Biochemist: The target is a Fis family transcriptional regulator from Caballeronia sordidicola: MSLQYHIALEALRLSRGYASAAQSLAEVMITVFFLVDAGYGEISREMFSATEVVIAECFEKGRGQNEWSLDVHGYEAFAALVNLHDQQLRRAPLTEILRAKDRLQAFMDGKKI

The starting nanobody, numbered sequentially along its chain, is: QVQLQESGGGLVQPGGSLRLSCIASGRLFLIDGMGWFRQVPGKERTFVSGIRWYNGKTYYVNSVKGRFTISRDRAKNTVYLQMNSLKPEDTAVYYCAAKGILPRNPYWGQGTQVTVSS

Here is the predicted structure of the unmutated complex.
Amino acid sequence: MSLQYHIALEALRLSRGYASAAQSLAEVMITVFFLVDAGYGEISREMFSATEVVIAECFEKGRGQNEWSLDVHGYEAFAALVNLHDQQLRRAPLTEILRAKDRLQAFMDGKKI
Amino acid sequence: QVQLQESGGGLVQPGGSLRLSCIASGRLFLIDGMGWFRQVPGKERTFVSGIRWYNGKTYYVNSVKGRFTISRDRAKNTVYLQMNSLKPEDTAVYYCAAKGILPRNPYWGQGTQVTVSS
């Protein structure tokens, strides 16, 4: 269960979010990609690209106006993504989940992923 | 690892033009922006121009406004700098930079020399 990502998503929907909530969604997006890459779940190139645009716009607005929010379409896109991640957590072995988290950390550190 | 490769530098006369290109390779998630910095020997690297990746908003240091134009091609992960009306004071090594939303540090290219001389 990815409770923290559901909380972040609801905070951003209600315009009560923070930079950390947006960062959590960016992190789960990349973690989802790594788990799909490992064979757990599916996401189309178009859906993944749409979530990138959504979160990038969220950061632009938050950094520029100190307003951290998602509109209804952004909320729906990330709700689908978090639900996919919940399915990945139920199906993937712990070793693969840990590997995906290691790849996320390497990416954030600017290292080989 | 992400790698940035610049091209398009060279020697030109004052008033001439150059077009710099920078291609990003490797897995880039959530590109915040790309841009150009320049460095004269003995001095620190300074900002020239930048572009926000998804909305295309552009930024320029005052000394190049109206002469330089930054653009990007998102499909090719490439940023360009069109440099017109070049002056001797534009002589420098030009470095491409890319900043992602999540990584703490920007990525840097190797640099390309631009020399403006009569």
């Amino acid at each position: 269960m990815s409770l923290q990502y559901h909380i972040a998503l609801e905070a951003l929907r209600l315009s009560r979010g923070y930079a950390s909530a947006a960062q959590s969604l960016a992190e789960v997006m990349i973690t989802v990609f790594f788990l799909v890459d490992a064979g757990y779940g599916e996401i189309s190139r178009e859906m993944f690209s749409a979530t990138e645009v959504v979160i990038a716009e969220c950061f632009e607005k938050g950094r520029g106006q100190n307003e951290w929010s998602l509109d209804v379409h952004g909320y729906e896109a990330f709700a689908a993504l978090v639900n996919l991640h919940d399915q990945q957590l139920r199906r993937a072995p712990l070793t693969e989940i840990l590997r995906a988290k290691d790849r996320l950390q390497a990416f954030m550190d600017g290292k080989k992923i | 690892q992400v790698q940035l490769q610049e091209s398009g530098g060279g020697l030109v006369q004052p008033g001439g033009s150059l077009r710099l290109s920078c291609i990003a390779s490797g897995r880039l998630f959530l590109i915040d922006g790309m841009g150009w910095f320049r460095q004269v020997p003995g001095k620190e690297r300074t900002f020239v121009s930048g572009i926000r990746w998804y909305n295309g908003k552009t930024y320029y240091v005052n000394s190049v406004k109206g002469r330089f134009t930054i653009s990007r091609d998102r499909a090719k992960n490439t940023v360009y700098l069109q440099m017109n009306s070049l002056k001797p004071e534009d002589t420098a090594v030009y470095y491409c930079a890319a900043k992602g939303i999540l990584p703490r540090n920007p990525y840097w290219g190797q640099g390309t020399q631009v020399t403006v001389s009569s």

Structural biologist: All structures and binding effects here come from computation rather than measurement.

Biochemist: I'm considering a nanobody variant with Leu30 to Tyr, Asp32 to Leu and Tyr107 to Ile. Does it bind better or worse?

Structural biologist: Far worse, by prediction, with no reliable placement. In the parent sequence, Leu30 rests against the target's Ala26, Met29 and Ile55, and Asp32 forms a salt bridge with its Arg63, which leucine cannot do. Tyr107 only grazes the target.

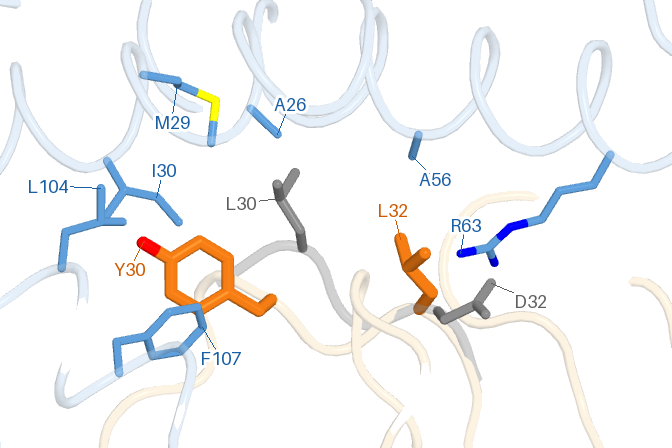
Leu30 to Tyr and Asp32 to Leu are overlaid on the parent pose, old side chains gray, new ones orange, and target residues including Met29 and Arg63 blue. Dashes in these pictures mark polar contacts in a single prediction; the text goes by what most predictions agree on, which may be fewer bonds.

Biochemist: What's your estimate for Arg27 to Lys, Tyr59 to Met and Leu102 to Tyr?

Structural biologist: Binding weakens greatly, by this estimate, and the pose is uncertain. Arg27 normally lies against the target's Phe33 and Ile113, while Tyr59 has no lasting contact. Leu102 meets target Gln23, Ala26 and Met108, where a ring may fit poorly.

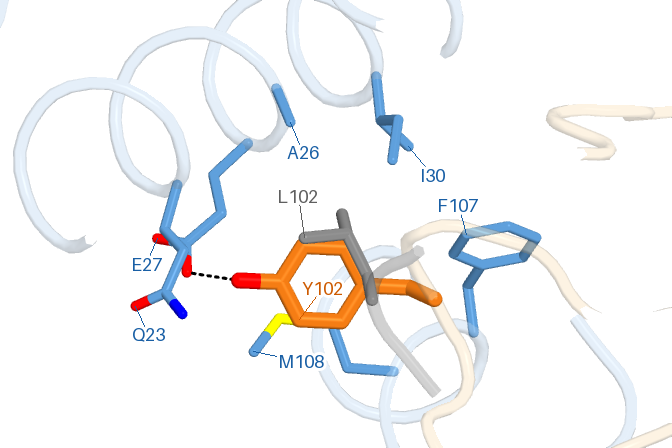
Leu102 to Tyr is shown with target Gln23, Ala26 and Met108.

Biochemist: How do Phe29 to Met, Arg52 to Tyr and Arg104 to Ser change binding?

Structural biologist: They erode predicted binding. Phe29 fills a hydrophobic patch of target Ile30, Phe33, Phe34, Phe48 and Phe107; methionine leaves it as the nanobody shifts and its Leu28 moves in. Tyr52 touches target Glu60 but lacks arginine's salt bridge, and Ser104 stays peripheral.

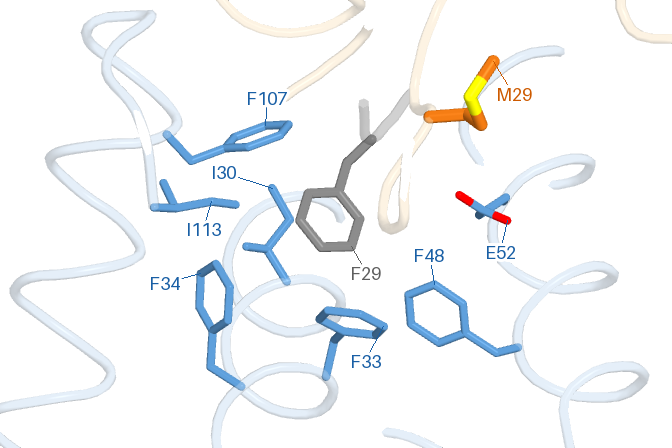
Phe29 to Met is shown with target Ile30, Phe33 and Phe48.

Biochemist: Is Arg52 to Leu, Ile101 to Leu and Pro103 to Val better or worse?

Structural biologist: Much worse in the model, with no dependable pose. Leu52 cannot pair with the target's Glu60. Ile101 originally contacts target Ala56 and Phe59, and Pro103 brushes its Met108. I can't separate the three effects.

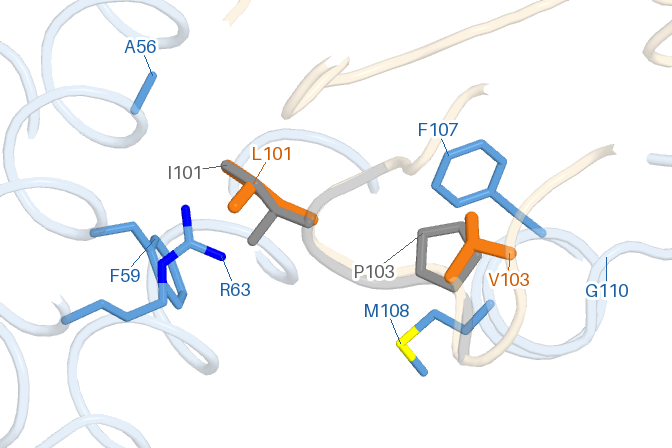
Ile101 to Leu and Pro103 to Val appear with target Ala56, Phe59 and Met108.

Biochemist: Would Arg27 to Phe, Tyr54 to Leu and Leu102 to Trp strengthen, weaken or preserve binding?

Structural biologist: Weaken it sharply, I'd predict, and no clear complex emerges. Leu54 lacks the ring that covers the target's Val53 and Ala56, and Trp102 may be too bulky beside its Ala26.

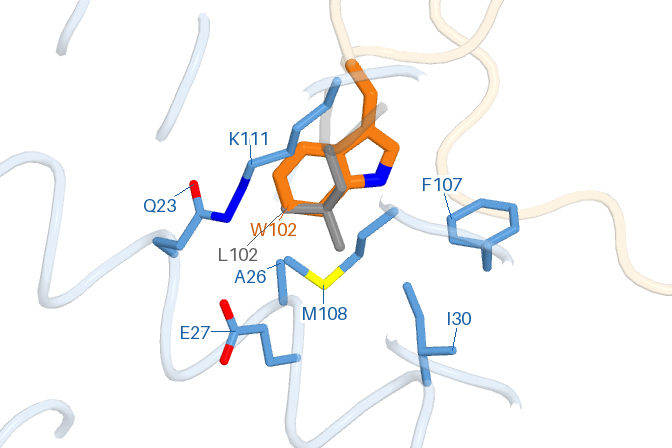
Leu102 to Trp is shown with target Gln23, Ala26 and Met108.

Biochemist: What do Arg27 to Trp, Phe29 to Ala and Arg104 to Tyr do?

Structural biologist: They erode computed binding severely, leaving the placement unresolved. Alanine cannot fill the target's aromatic patch as Phe29 does. That is a plausible cause, though the other substitutions aren't isolated.

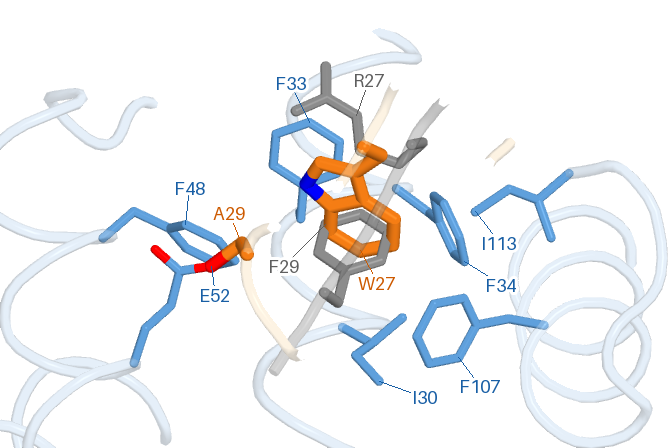
Arg27 to Trp and Phe29 to Ala appear with target Phe33, Phe34 and Phe48.

Biochemist: Better or worse with Tyr59 to Trp, Ile101 to Thr and Pro103 to Thr?

Structural biologist: Neither; predicted binding is about the same, so the parent stays. Trp59 remains off the interface. Thr101 keeps the target's Phe59 but loses Ala56, while Thr103 settles against its Phe107 and Met108. The nanobody's Asn55 loses a hydrogen bond to target Glu60, so gains and losses may cancel.

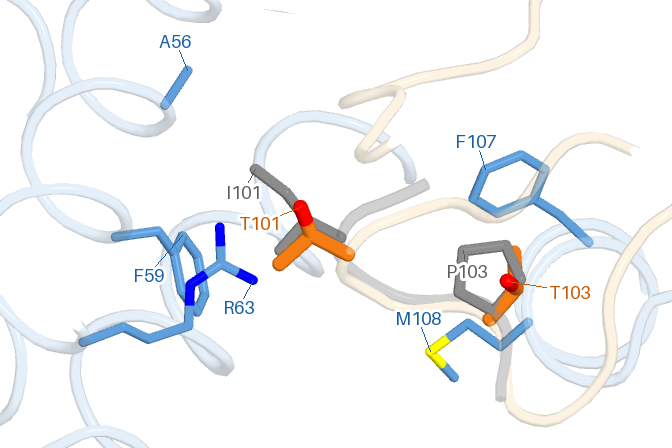
Ile101 to Thr and Pro103 to Thr appear with target Phe59, Phe107 and Met108.

Biochemist: Your estimate for Leu28 to Phe, Phe29 to Ile and Leu102 to Tyr?

Structural biologist: Far weaker binding, by this estimate, without a trustworthy pose. Leu28 only skims the target's Glu52, but the other two are well engaged. Isoleucine branches near the backbone and may fit the aromatic patch badly, and position 102 again receives a ring.

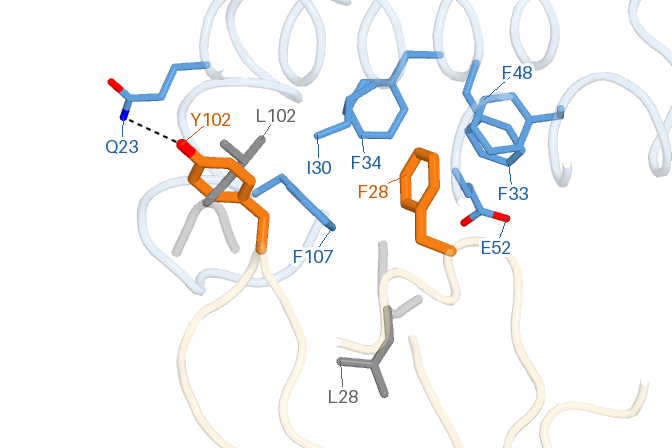
Leu102 to Tyr and Leu28 to Phe appear with target Gln23, Phe33 and Glu52.

Biochemist: How about Phe29 to Arg, Leu102 to Phe and Pro103 to Glu?

Structural biologist: They badly erode modelled binding, and the docking is uncertain. Arg29 would bring charge among the target's phenylalanines, and Glu103 would put another near its Met108. Burying unpaired charges is generally costly.

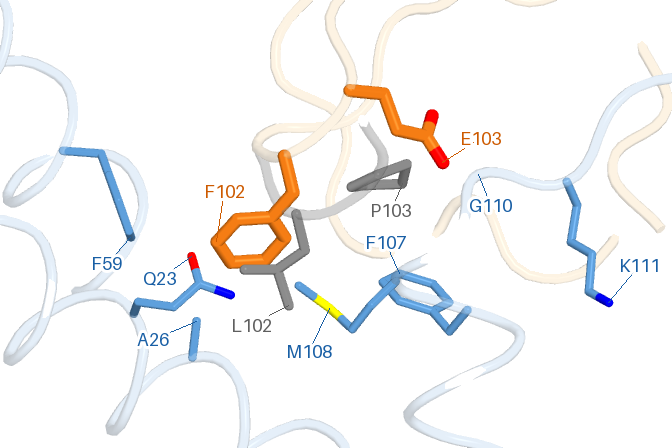
Leu102 to Phe and Pro103 to Glu appear with target Ala26, Phe107 and Met108.

Biochemist: Should I order Leu30 to Phe, Tyr54 to Val and Arg104 to Lys?

Structural biologist: Predicted binding drops, with no firm pose. Phe30 may crowd leucine's site, where the nanobody backbone hydrogen-bonds to target Glu52. Val54 offers less surface to the target's Val53 and Ala56, while Lys104 keeps the charge.

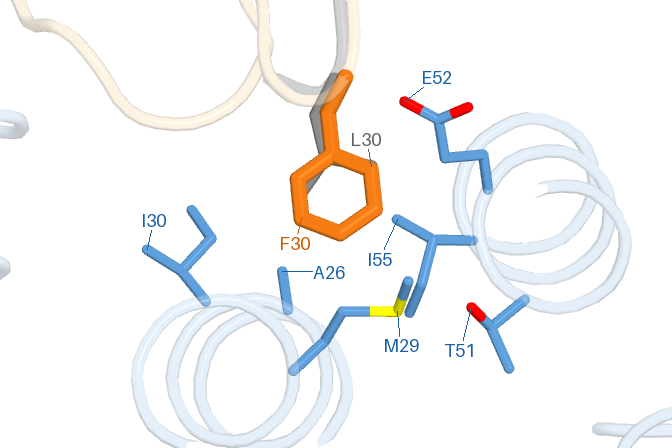
Leu30 to Phe is shown with target Met29, Glu52 and Ile55.

Biochemist: What would you expect from Arg27 to Met, Phe29 to Trp and Leu30 to Arg?

Structural biologist: Much weaker predicted binding, and no convincing placement. All three alter CDR1 contacts. Tryptophan may overfill the aromatic patch, and arginine brings charge to a largely nonpolar site by the target's Met29.

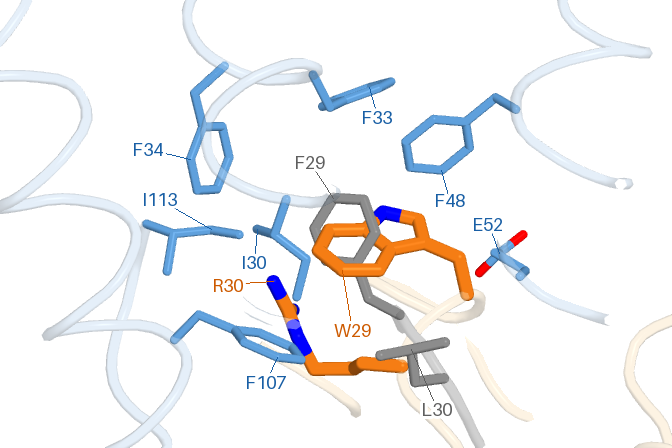
Phe29 to Trp and Leu30 to Arg are overlaid on the parent pose near target Phe33, Phe48 and Glu52.

Biochemist: And the effect of Leu30 to Gln, Tyr54 to Lys and Leu102 to Arg?

Structural biologist: They erode computed binding heavily; no pose is credible. Three side chains that cover nonpolar parts of target Ala26, Val53 and Met108 become polar or charged, probably sacrificing hydrophobic burial.

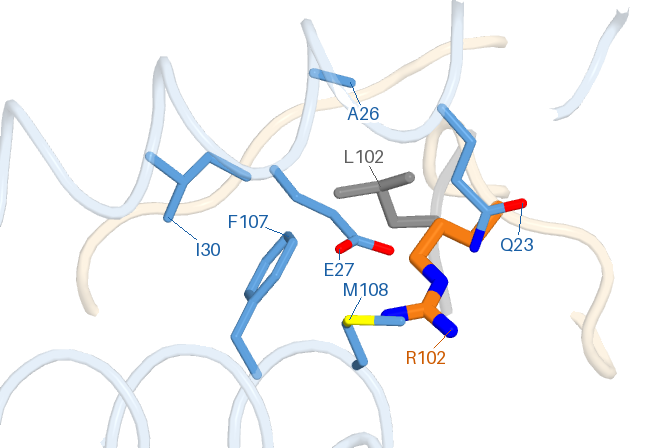
Leu102 to Arg is overlaid on the parent pose near target Gln23, Ala26 and Met108.

Biochemist: Is Phe29 to Leu, Ile101 to Leu and Pro103 to Val better or worse?

Structural biologist: Better; predicted binding improves, and this becomes the parent sequence. Leu29 keeps the target's aromatic patch except Phe34, Leu101 retains its Ala56 and Phe59, and Val103 brushes its Phe107 and Met108. The nanobody's Arg52 loses its salt bridge, so contacts don't readily explain the gain. The same CDR3 pair fares poorly with Leu52 and Phe29, suggesting that context matters.

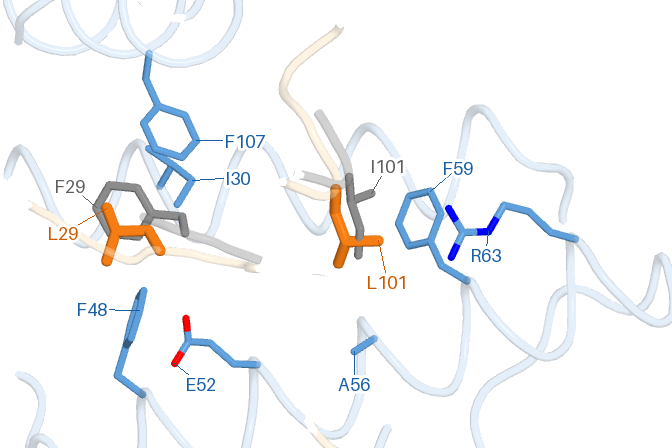
Phe29 to Leu and Ile101 to Leu appear with target Ile30, Phe48 and Phe59.

Biochemist: From that parent, what's your estimate for Arg27 to Val, Leu28 to Asp and Tyr54 to Leu?

Structural biologist: Binding weakens greatly, by this estimate, with the pose in doubt. Arg27 now pairs with the target's Asp37, and Tyr54 hydrogen-bonds to its Glu52. Neither replacement can do that, and Asp28 may repel the same glutamate.

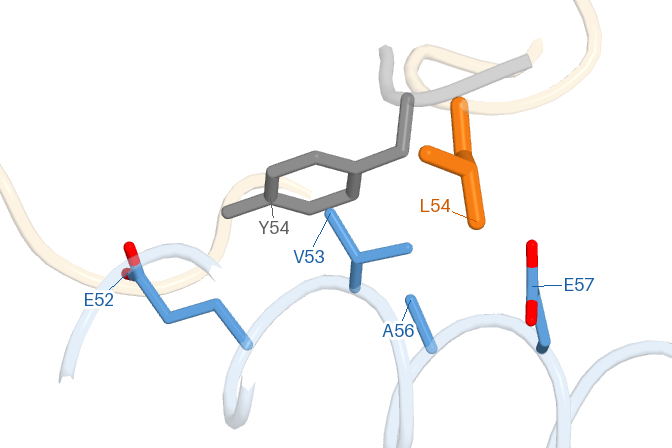
Tyr54 to Leu is shown with target Glu52, Val53 and Ala56.

Biochemist: How do Tyr54 to Ala, Asn55 to Ser and Arg104 to Pro affect binding?

Structural biologist: They erode it in the model. Ser55 still hydrogen-bonds to the target's Glu60, but Ala54 gives up its Glu52 and Val53, and Pro104 loses arginine's salt bridge to its Asp109. The nanobody's Leu29 also slips from much of the aromatic patch.

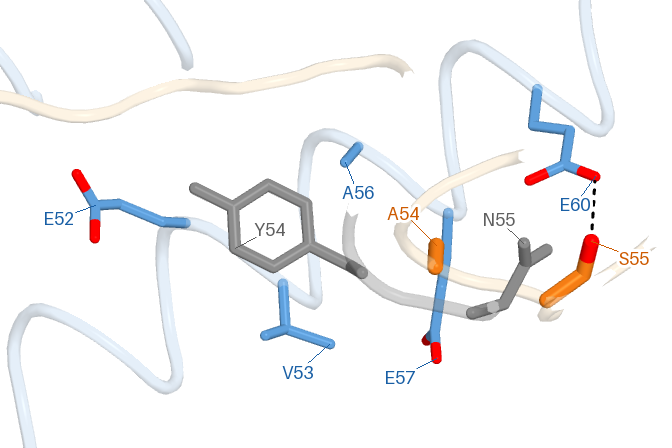
Tyr54 to Ala and Asn55 to Ser appear with target Glu52, Ala56 and Glu60.

Biochemist: Better or worse with Leu28 to Met, Leu29 to Ser and Arg104 to His?

Structural biologist: Far worse, by prediction. Ser29 abandons the hydrophobic patch for a hydrogen bond to target Glu52, probably a poor trade. His104 loses the bridge to target Asp109, and Met28 makes no sustained contact.

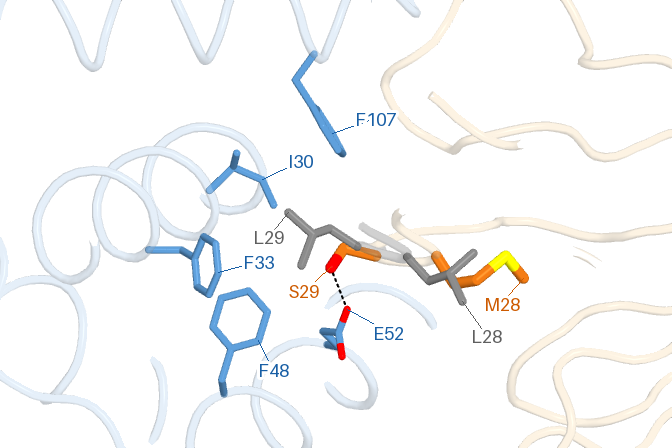
Leu29 to Ser and Leu28 to Met appear with target Phe33, Phe48 and Glu52.

Biochemist: Would Arg27 to Trp, Leu101 to Ile and Val103 to Trp strengthen or weaken binding?

Structural biologist: Strengthen it, by this estimate, making this the parent sequence. Trp27 gives up the salt bridge to target Asp37, but removes a positive charge near its Arg103 and spreads across its Phe33, Phe34, Phe107 and Ile113. Trp103 leans on that same Phe107, and Ile101 keeps leucine's contacts. Broader aromatic packing probably helps. Trp27 fares poorly alongside Ala29 and Tyr104, so it may need the patch filled.

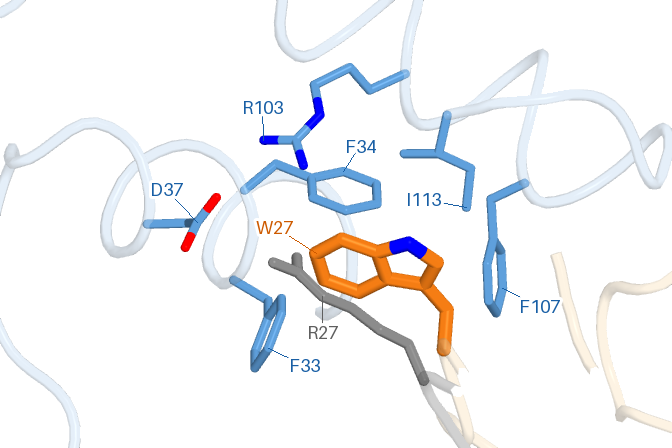
Arg27 to Trp is shown with target Phe33, Phe34, Phe107 and Ile113.

Biochemist: On that parent, what do Leu28 to Thr, Tyr54 to Ala and Arg104 to Pro do?

Structural biologist: They erode predicted binding steeply, and the placement becomes unreliable. Leu28 is marginal, but Ala54 cannot supply tyrosine's hydrogen bond to target Glu52. Proline has neither the charge that pairs Arg104 with target Asp109 nor a backbone NH, jeopardizing the backbone bond to target Met108.

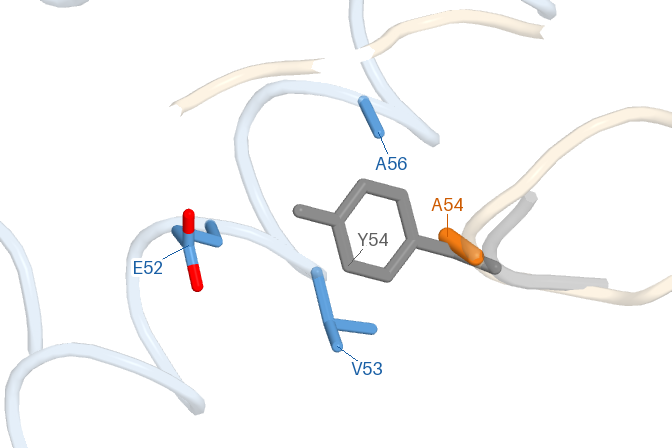
Tyr54 to Ala is shown with target Glu52, Val53 and Ala56.

Biochemist: Which design comes out best?

Structural biologist: The one differing from the start by Arg27 to Trp, Phe29 to Leu and Pro103 to Trp. Its modelled interface is confident and its predicted binding far better: QVQLQESGGGLVQPGGSLRLSCIASGWLLLIDGMGWFRQVPGKERTFVSGIRWYNGKTYYVNSVKGRFTISRDRAKNTVYLQMNSLKPEDTAVYYCAAKGILWRNPYWGQGTQVTVSS

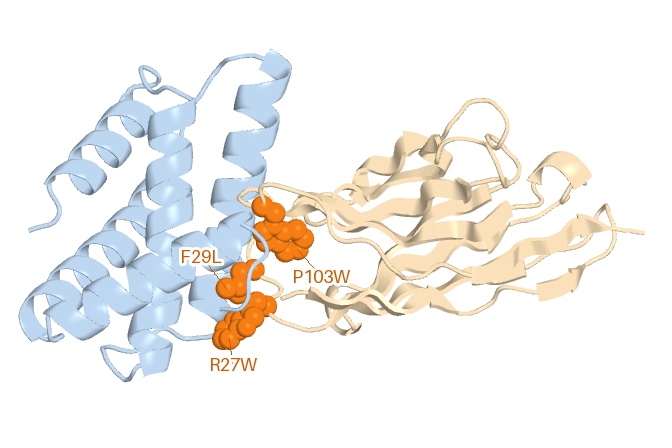
The final complex shows the target in pale blue, the nanobody in pale orange and the changed side chains as orange spheres.

Biochemist: So what does this target want from a binder?

Structural biologist: The predictions favor hydrophobic coverage of its phenylalanine-rich helical face: on the nanobody, leucine or phenylalanine at 29, with tryptophans at 27 and 103. They favor leucines at 30 and 102, both beside target Ala26, and isoleucine or leucine at 101 against target Phe59.

Around that core, they favor nanobody Tyr54 bonding to target Glu52, Asn55 to Glu60, Asp32 pairing with Arg63, and Arg104 with Asp109. Avoid small or charged residues at 29, rings or polar groups at 30 and 102, and losing Tyr54. Because the substitutions come in groups, each of these preferences is an inference.